# Side-chain changes in a minibinder against a Chloroflexota protein

The target was the glycosyltransferase subfamily 4-like N-terminal domain-containing protein from Chloroflexota.

Target sequence: MRIGLEVTAAVRQSGGIGRYVREMVHALADVDQTNQYSLFYASKYKAARGILDLPDNFHIRHLPLNDIWLARIWQRIRLPVPVEFITGAVDIYHSPDFTLPPTLQGVPTLLTVHDLSFLRDPESASPGLRGYLEIAVKRSVRLATHVLADSQSTKDDLIELYSTPQNKITVLYPGYHLISVLS

Starting minibinder: GILAVIAIIILGFLDIMNEPDDPDDEEEYERQKRERRRKVRRFLRRAVRLVRSSDLSGEERAAAARLVRQLVELAMGDDSDDFFRWRRRR

A model of the two together, with the target as the first chain:
Amino acid sequence: MRIGLEVTAAVRQSGGIGRYVREMVHALADVDQTNQYSLFYASKYKAARGILDLPDNFHIRHLPLNDIWLARIWQRIRLPVPVEFITGAVDIYHSPDFTLPPTLQGVPTLLTVHDLSFLRDPESASPGLRGYLEIAVKRSVRLATHVLADSQSTKDDLIELYSTPQNKITVLYPGYHLISVLS
Amino acid sequence: GILAVIAIIILGFLDIMNEPDDPDDEEEYERQKRERRRKVRRFLRRAVRLVRSSDLSGEERAAAARLVRQLVELAMGDDSDDFFRWRRRR
């Protein structure tokens, strides 16, 4: 199976989301020698921090574009350029970071939502940012085939605030559960 | 024709998109935002002049003006920038 995954946060960020994606990639690399992984990151300059020394079934692709501009293209303009133009053909695509890019028709998609704090606490983000997040994240959750939540609290928020069906959401800690969801 | 005008507008916009990655340093982040705004203003001036000086129909001129407005709004909007920095801290 060919698996697409955005790893921009892993190469660009030192915070919790960057660590989450780095840990997930390495956990998959430790346990899965069968599937083919197409990882991509968006950055003006080539970088590989935190995703080095991967097995031969992991392929890293660099899009030489600032990740903010990629987000504008996909989430603001909503230009329907499929992510497969970067990753190549995939059987499933995983966005580990709130928003889902366009994909080719019929490709199952997996979305990780780390929290919905911007809905709970109006001071956690500016009004403009909150408005953008509400539109882009809600749309991405609706379009995804399945949603991963970092915690039961996030799962409860998805159900309460977005009315996401319970069976569409899995609470995932790094490691074992991701492989069973991908299967 | 209209295709050439659109192509020139898009090529001029690519320069705005060709900016460094978002820095951790707040002063450098603000400096890059100011530079992007300067590039957007220059782009807008050139694009308006191109559309006005081109031999386009009224419909073609309106379509080109809509494209320029959409590109300017995209580049001047700060919502996506705030999301990236908000996300980085999580």

All structures and all effects of sequence changes described here were computed predictions, not measurements.

## 1. N18H

The N18H mutant underperformed the starting design in silico and was set aside. Asn18, in a binder loop, had formed a hydrogen bond with target Lys44. The bulkier histidine ring may have been unable to reproduce it, but the mutant could not be placed reliably on the target.

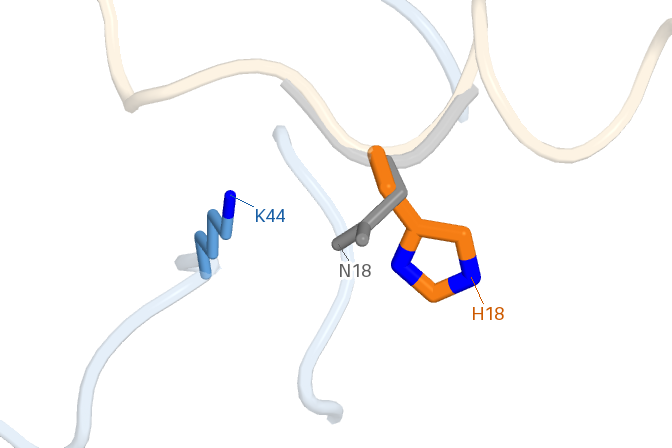
N18H near target Lys44, with the old side chain in gray, the new one in orange and the target in blue. Only one of the repeated predictions is pictured each time, with dashes for its possible hydrogen bonds; the text goes by what most predictions agree on, which may be fewer bonds.

## 2. E19V

E19V, in the same loop, was predicted to be harmful and was not kept. Glu19 had both rested against target Trp69 and hydrogen-bonded to it. Valine is shorter and has no polar group, which plausibly cost that bond, although the mutant's binding mode remained uncertain.

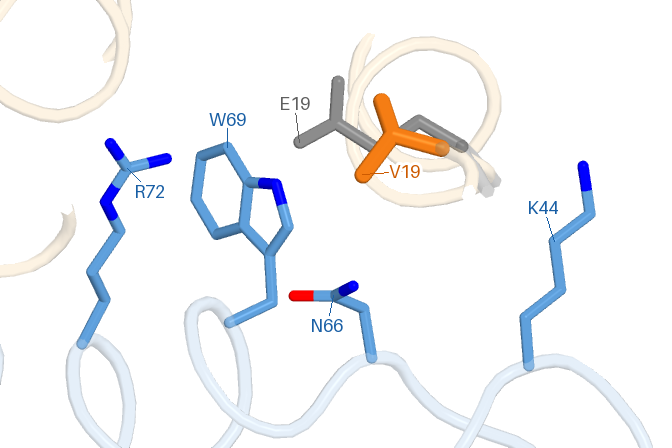
E19V with target Lys44, Asn66, Trp69 and Arg72.

## 3. R87T

With R87T, in binder helix 4, the modelled interaction was essentially unchanged, and arginine stayed. Arg87 had contacted target Ile17 and formed a salt bridge with Asp97. Threonine still touched Ile17 and, in place of the Asp97 contact, reached Phe98 and hydrogen-bonded to Gln13. Binder Phe83 also left target Leu129. The gains seemed to balance the losses.

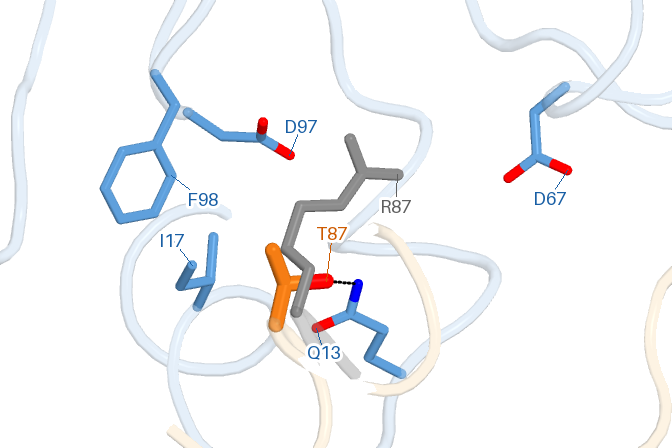
R87T among target Gln13, Ile17, Asp67, Asp97 and Phe98.

## 4. D79N

D79N proved harmless in the prediction but brought no advantage, so it was not adopted. Asp79, in helix 4, had lain against target Gly128 and Tyr132, whereas asparagine touched only Gly128. Binder Ser80 picked up Tyr132, while binder Asp82 and Phe83 lost target Leu129. The negative charge appeared dispensable in this context.

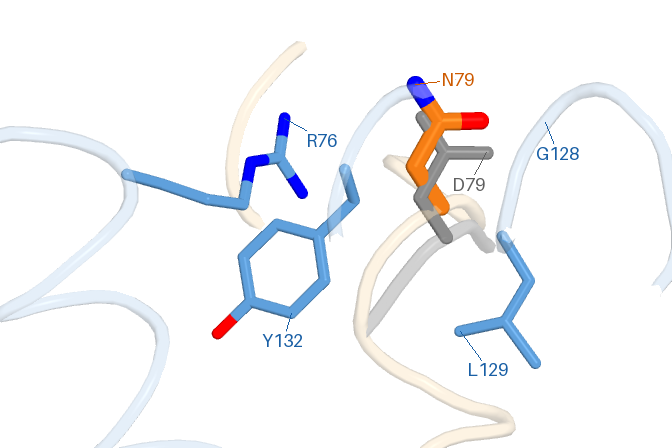
D79N beside target Arg76, Gly128, Leu129 and Tyr132.

## 5. A75Y

A predicted loss followed A75Y, leaving the starting sequence as the working design. Ala75, in helix 3, had sat against target Trp69. A site that suits a methyl group may have had no room for a phenol ring, though there was no trustworthy model of the complex to show a clash.

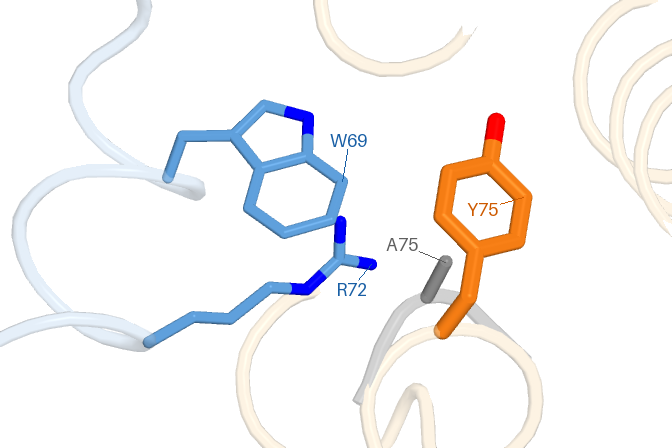
A75Y next to target Trp69 and Arg72.

## 6. R90M

R90M strengthened the modelled interaction, and this mutant became the working design. The binder's C-terminal Arg90 had formed a salt bridge with target Asp115, a hydrogen bond with Ser117, and backbone hydrogen bonds with Gly16 and Ile17. Of these polar links, methionine kept only the one to Gly16. It still lay against Ile17, however, and also packed against Phe98, His114 and Asp115. A flexible, nonpolar side chain apparently suited this partly aromatic site better than a charged one.

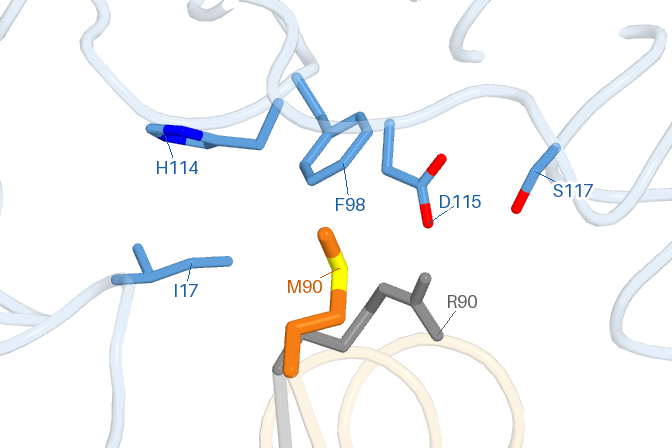
R90M amid target Ile17, Phe98, His114, Asp115 and Ser117.

## 7. I16M

The I16M mutant underperformed the working design by a wide margin in silico and was discarded. Ile16, in helix 1, had packed against target Trp69 alongside binder Phe13 and Met17. Methionine is also hydrophobic, so isoleucine's branched shape may have mattered, but no dependable arrangement of the complex emerged to support this.

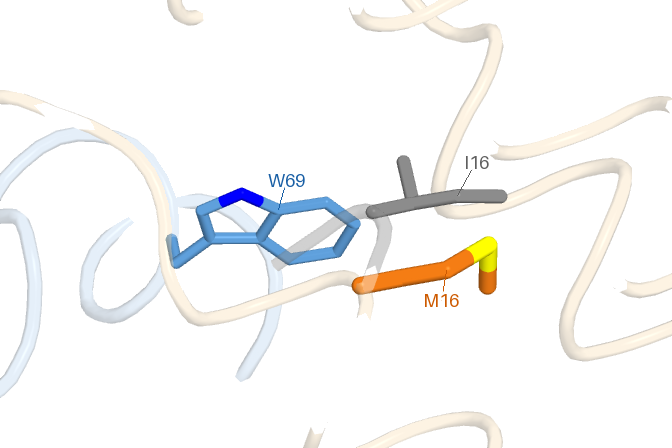
I16M beside target Trp69.

## 8. R36L

R36L was predicted to be very harmful and was dropped. Arg36, in helix 2, had been close to target Arg72, so removing its charge might have been expected to relieve repulsion. Instead, the binder's position became uncertain. The interface contacts did not explain this; Arg36 may have supported the binder's own fold.

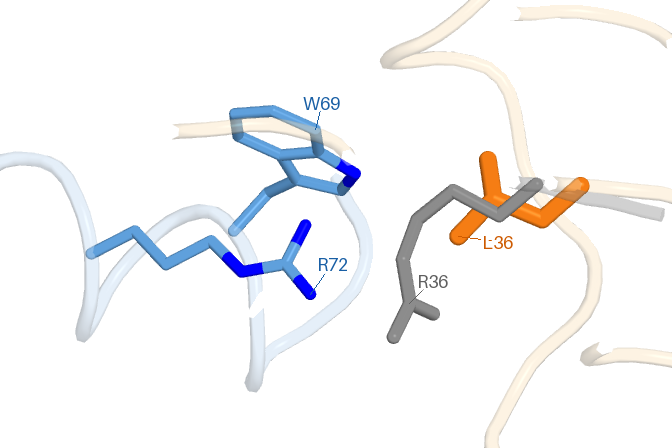
R36L with target Trp69 and Arg72.

## 9. D21L

The modelled interaction became much weaker with D21L, which was also rejected. Asp21, in the binder loop, had nestled against target Arg12, Ser43 and Lys44, hydrogen-bonding to Ser43 and the Lys44 backbone. Leucine's side chain can make neither bond, and the mutant docked with little certainty. Those bonds probably outweighed any repulsion from nearby target Asp67.

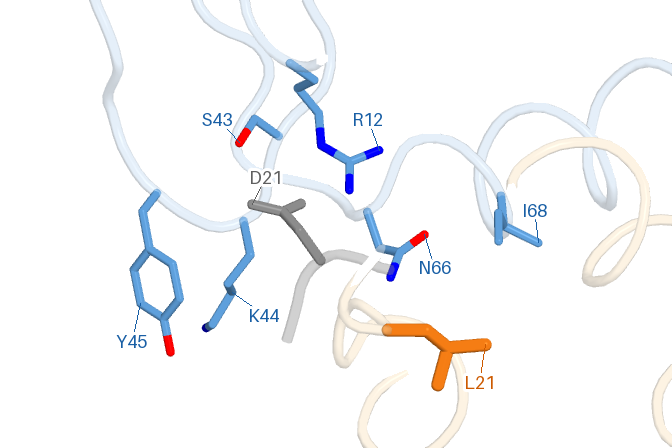
D21L, with the mutant laid onto the earlier design's pose, near target Arg12, Ser43, Lys44, Tyr45, Asn66 and Ile68.

## 10. G77S

G77S gave a predicted gain and joined R90M in the working design. Gly77, in the loop before helix 4, had only grazed target Arg72 and Arg76. Serine packed against Arg76 and hydrogen-bonded to it, while its backbone bonded to Arg72. Elsewhere, the backbone of binder Leu74 bonded to target Arg72, binder Phe83 reached target Val137, and binder Arg87 bonded to target Gln13. Serine may have helped both by offering a hydroxyl and by restraining a flexible loop.

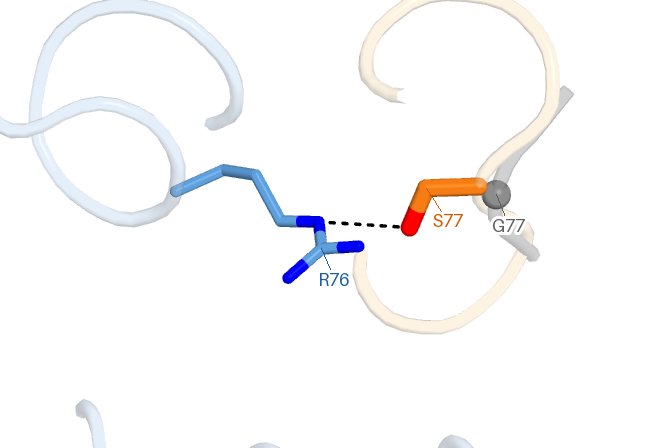
G77S next to target Arg76.

## 11. M90R

The reversion M90R brought a large predicted loss, so methionine was retained. Arginine recovered its bonds to target Asp115, Ser117 and the Ile17 backbone, but surrendered the packing on Phe98 and His114. Binder Asp81 gained target Ile68, while binder Leu74 lost its Arg72 bond and Arg76 contact, and binder Asp79 left target Gly128. The preference for methionine thus held with Ser77 present, again suggesting that packing counted for more here than a salt bridge.

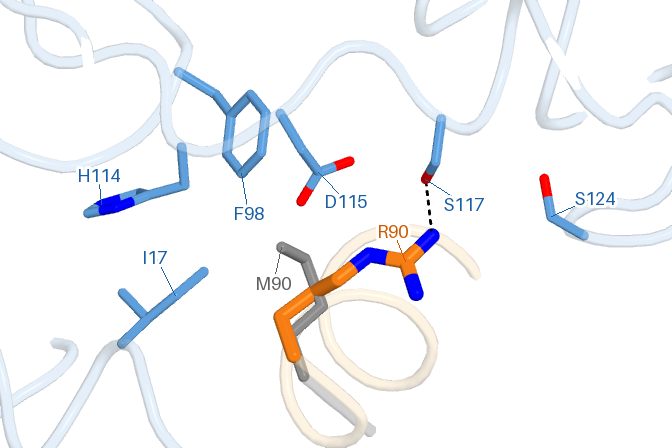
M90R with target Ile17, Phe98, His114, Asp115, Ser117 and Ser124.

## 12. P20A

P20A weakened the modelled interaction and was not carried forward. Alanine preserved the backbone hydrogen bond from this loop position to target Asn66. The losses were more distant: binder Leu74, Phe83 and Arg87 gave up the contacts they had acquired with G77S. Proline's rigidity may have helped to set the angle at which the binder met the target.

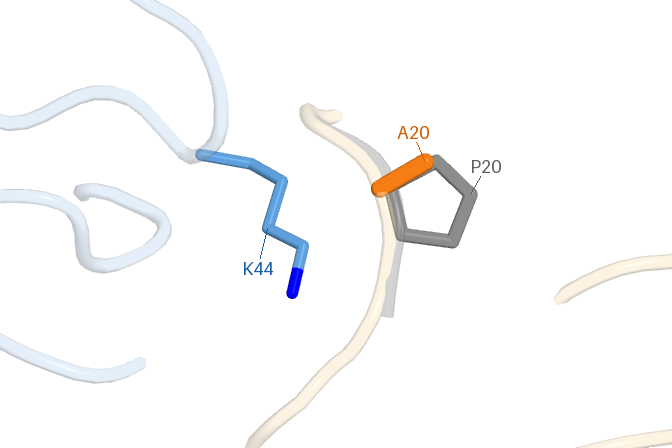
P20A near target Lys44.

## 13. E19K

E19K fell far below the working design in silico, and glutamate remained. Lysine reversed the charge of a residue that had hydrogen-bonded to target Trp69, in a region bearing target Lys44 and Arg72. No credible complex was obtained. Neither valine nor lysine can accept a side-chain hydrogen bond, which could explain both losses, and lysine may have added repulsion.

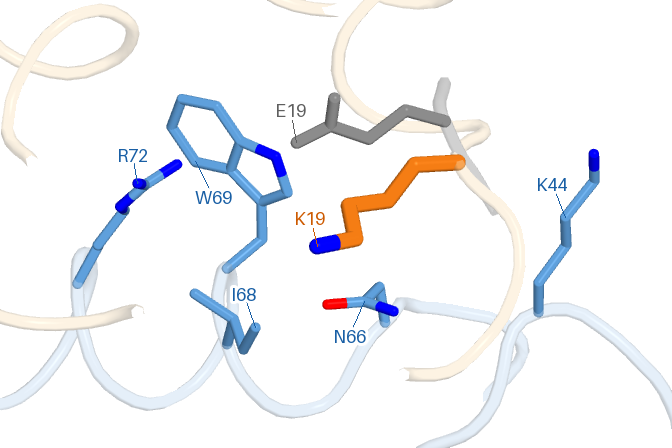
E19K among target Lys44, Asn66, Ile68, Trp69 and Arg72.

## 14. S80V

S80V was predicted to be helpful and entered the working design. Ser80, in helix 4, had made only glancing contact with target Ile68, Arg72 and Tyr132. Valine packed against all of them and against Arg76, probably filling a gap lined partly by the arginines' aliphatic stems. The gain came even though binder Phe83 lost target Val137 and binder Arg87 lost its bond to target Gln13.

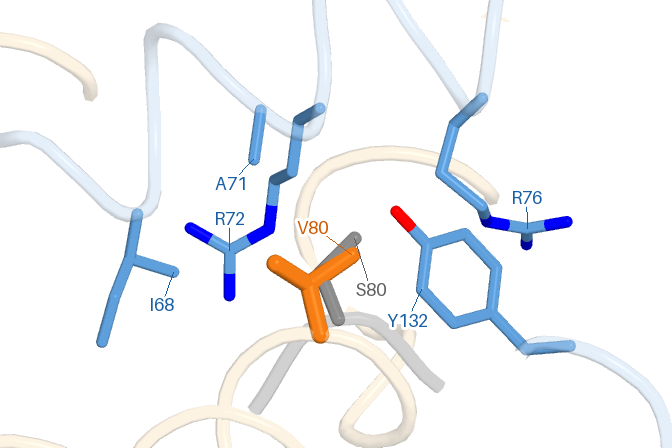
S80V between target Ile68, Ala71, Arg72, Arg76 and Tyr132.

## 15. D21W

The D21W mutant underperformed in silico, and the working design stood. Tryptophan lost aspartate's hydrogen bonds to target Ser43 and Lys44, instead packing against Asn66 and Ile68 and bonding to Arg12 through its backbone. The loop's contacts shifted: binder Asn18 and Glu19 made backbone bonds to target Lys44 and Asn66, respectively, while binder Pro20 and Asp22 lost their contacts. Binder Arg87 also paired with target Asp67. As with leucine, a hydrophobic side chain seemed a poor substitute for aspartate's polar anchoring.

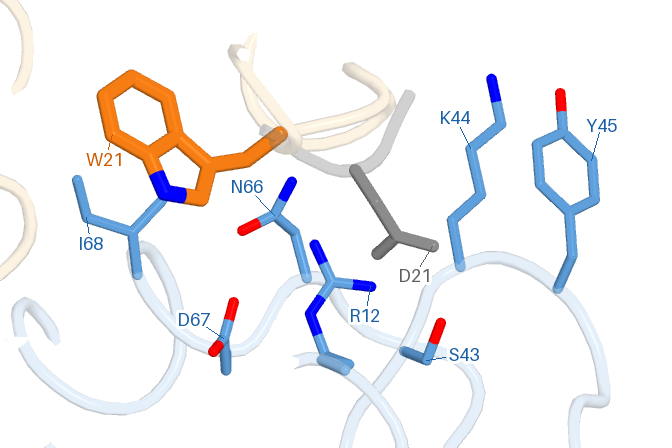
D21W with target Arg12, Ser43, Lys44, Tyr45, Asn66, Asp67 and Ile68.

## The final design and the target's preferences

The best design combined R90M, G77S and S80V. It far outperformed the starting design in silico, and its interface was predicted with confidence.

Final minibinder: GILAVIAIIILGFLDIMNEPDDPDDEEEYERQKRERRRKVRRFLRRAVRLVRSSDLSGEERAAAARLVRQLVELAMSDDVDDFFRWRRRM

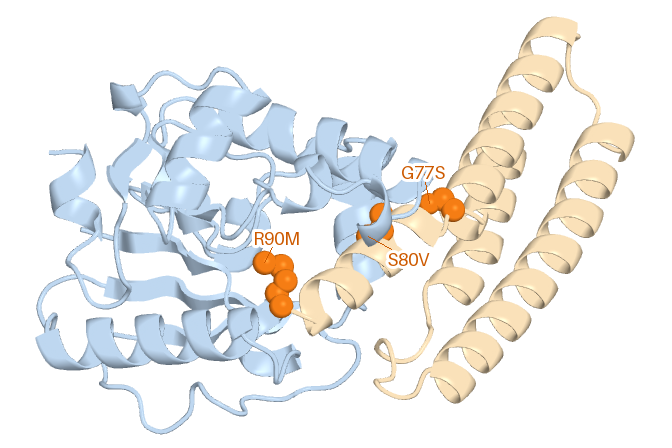
The final complex, with the target in pale blue, the binder in pale orange and the side chains that differ from the start as orange spheres.

The predictions favored a close-fitting, largely hydrophobic surface around target Trp69, supplied by binder Phe13, Ile16, Met17, Leu74 and Ala75. Methionine at 16 and tyrosine at 75 were both disfavored. In helix 4, binder Phe83 and Trp86 covered target Phe98, Leu129 and Leu133, and binder Phe84 met target Ile68, although these positions were not varied.

The predicted gains came from a small polar residue at binder position 77, beside target Arg72 and Arg76; a compact nonpolar one at 80, between target Ile68 and Tyr132; and methionine at 90, against target Ile17 and Phe98. Binder positions 79 and 87 each tolerated a neutral polar replacement.

In the loop facing target Ser43, Lys44, Asn66 and Trp69, the predictions favored keeping binder Asn18, Glu19, Pro20 and Asp21, with their hydrogen bonds and proline's rigidity. They argued against hydrophobic residues at 19 or 21, lysine at 19 and arginine at 90. They also cautioned against removing a residue such as binder Arg36 merely because it lay near a like charge.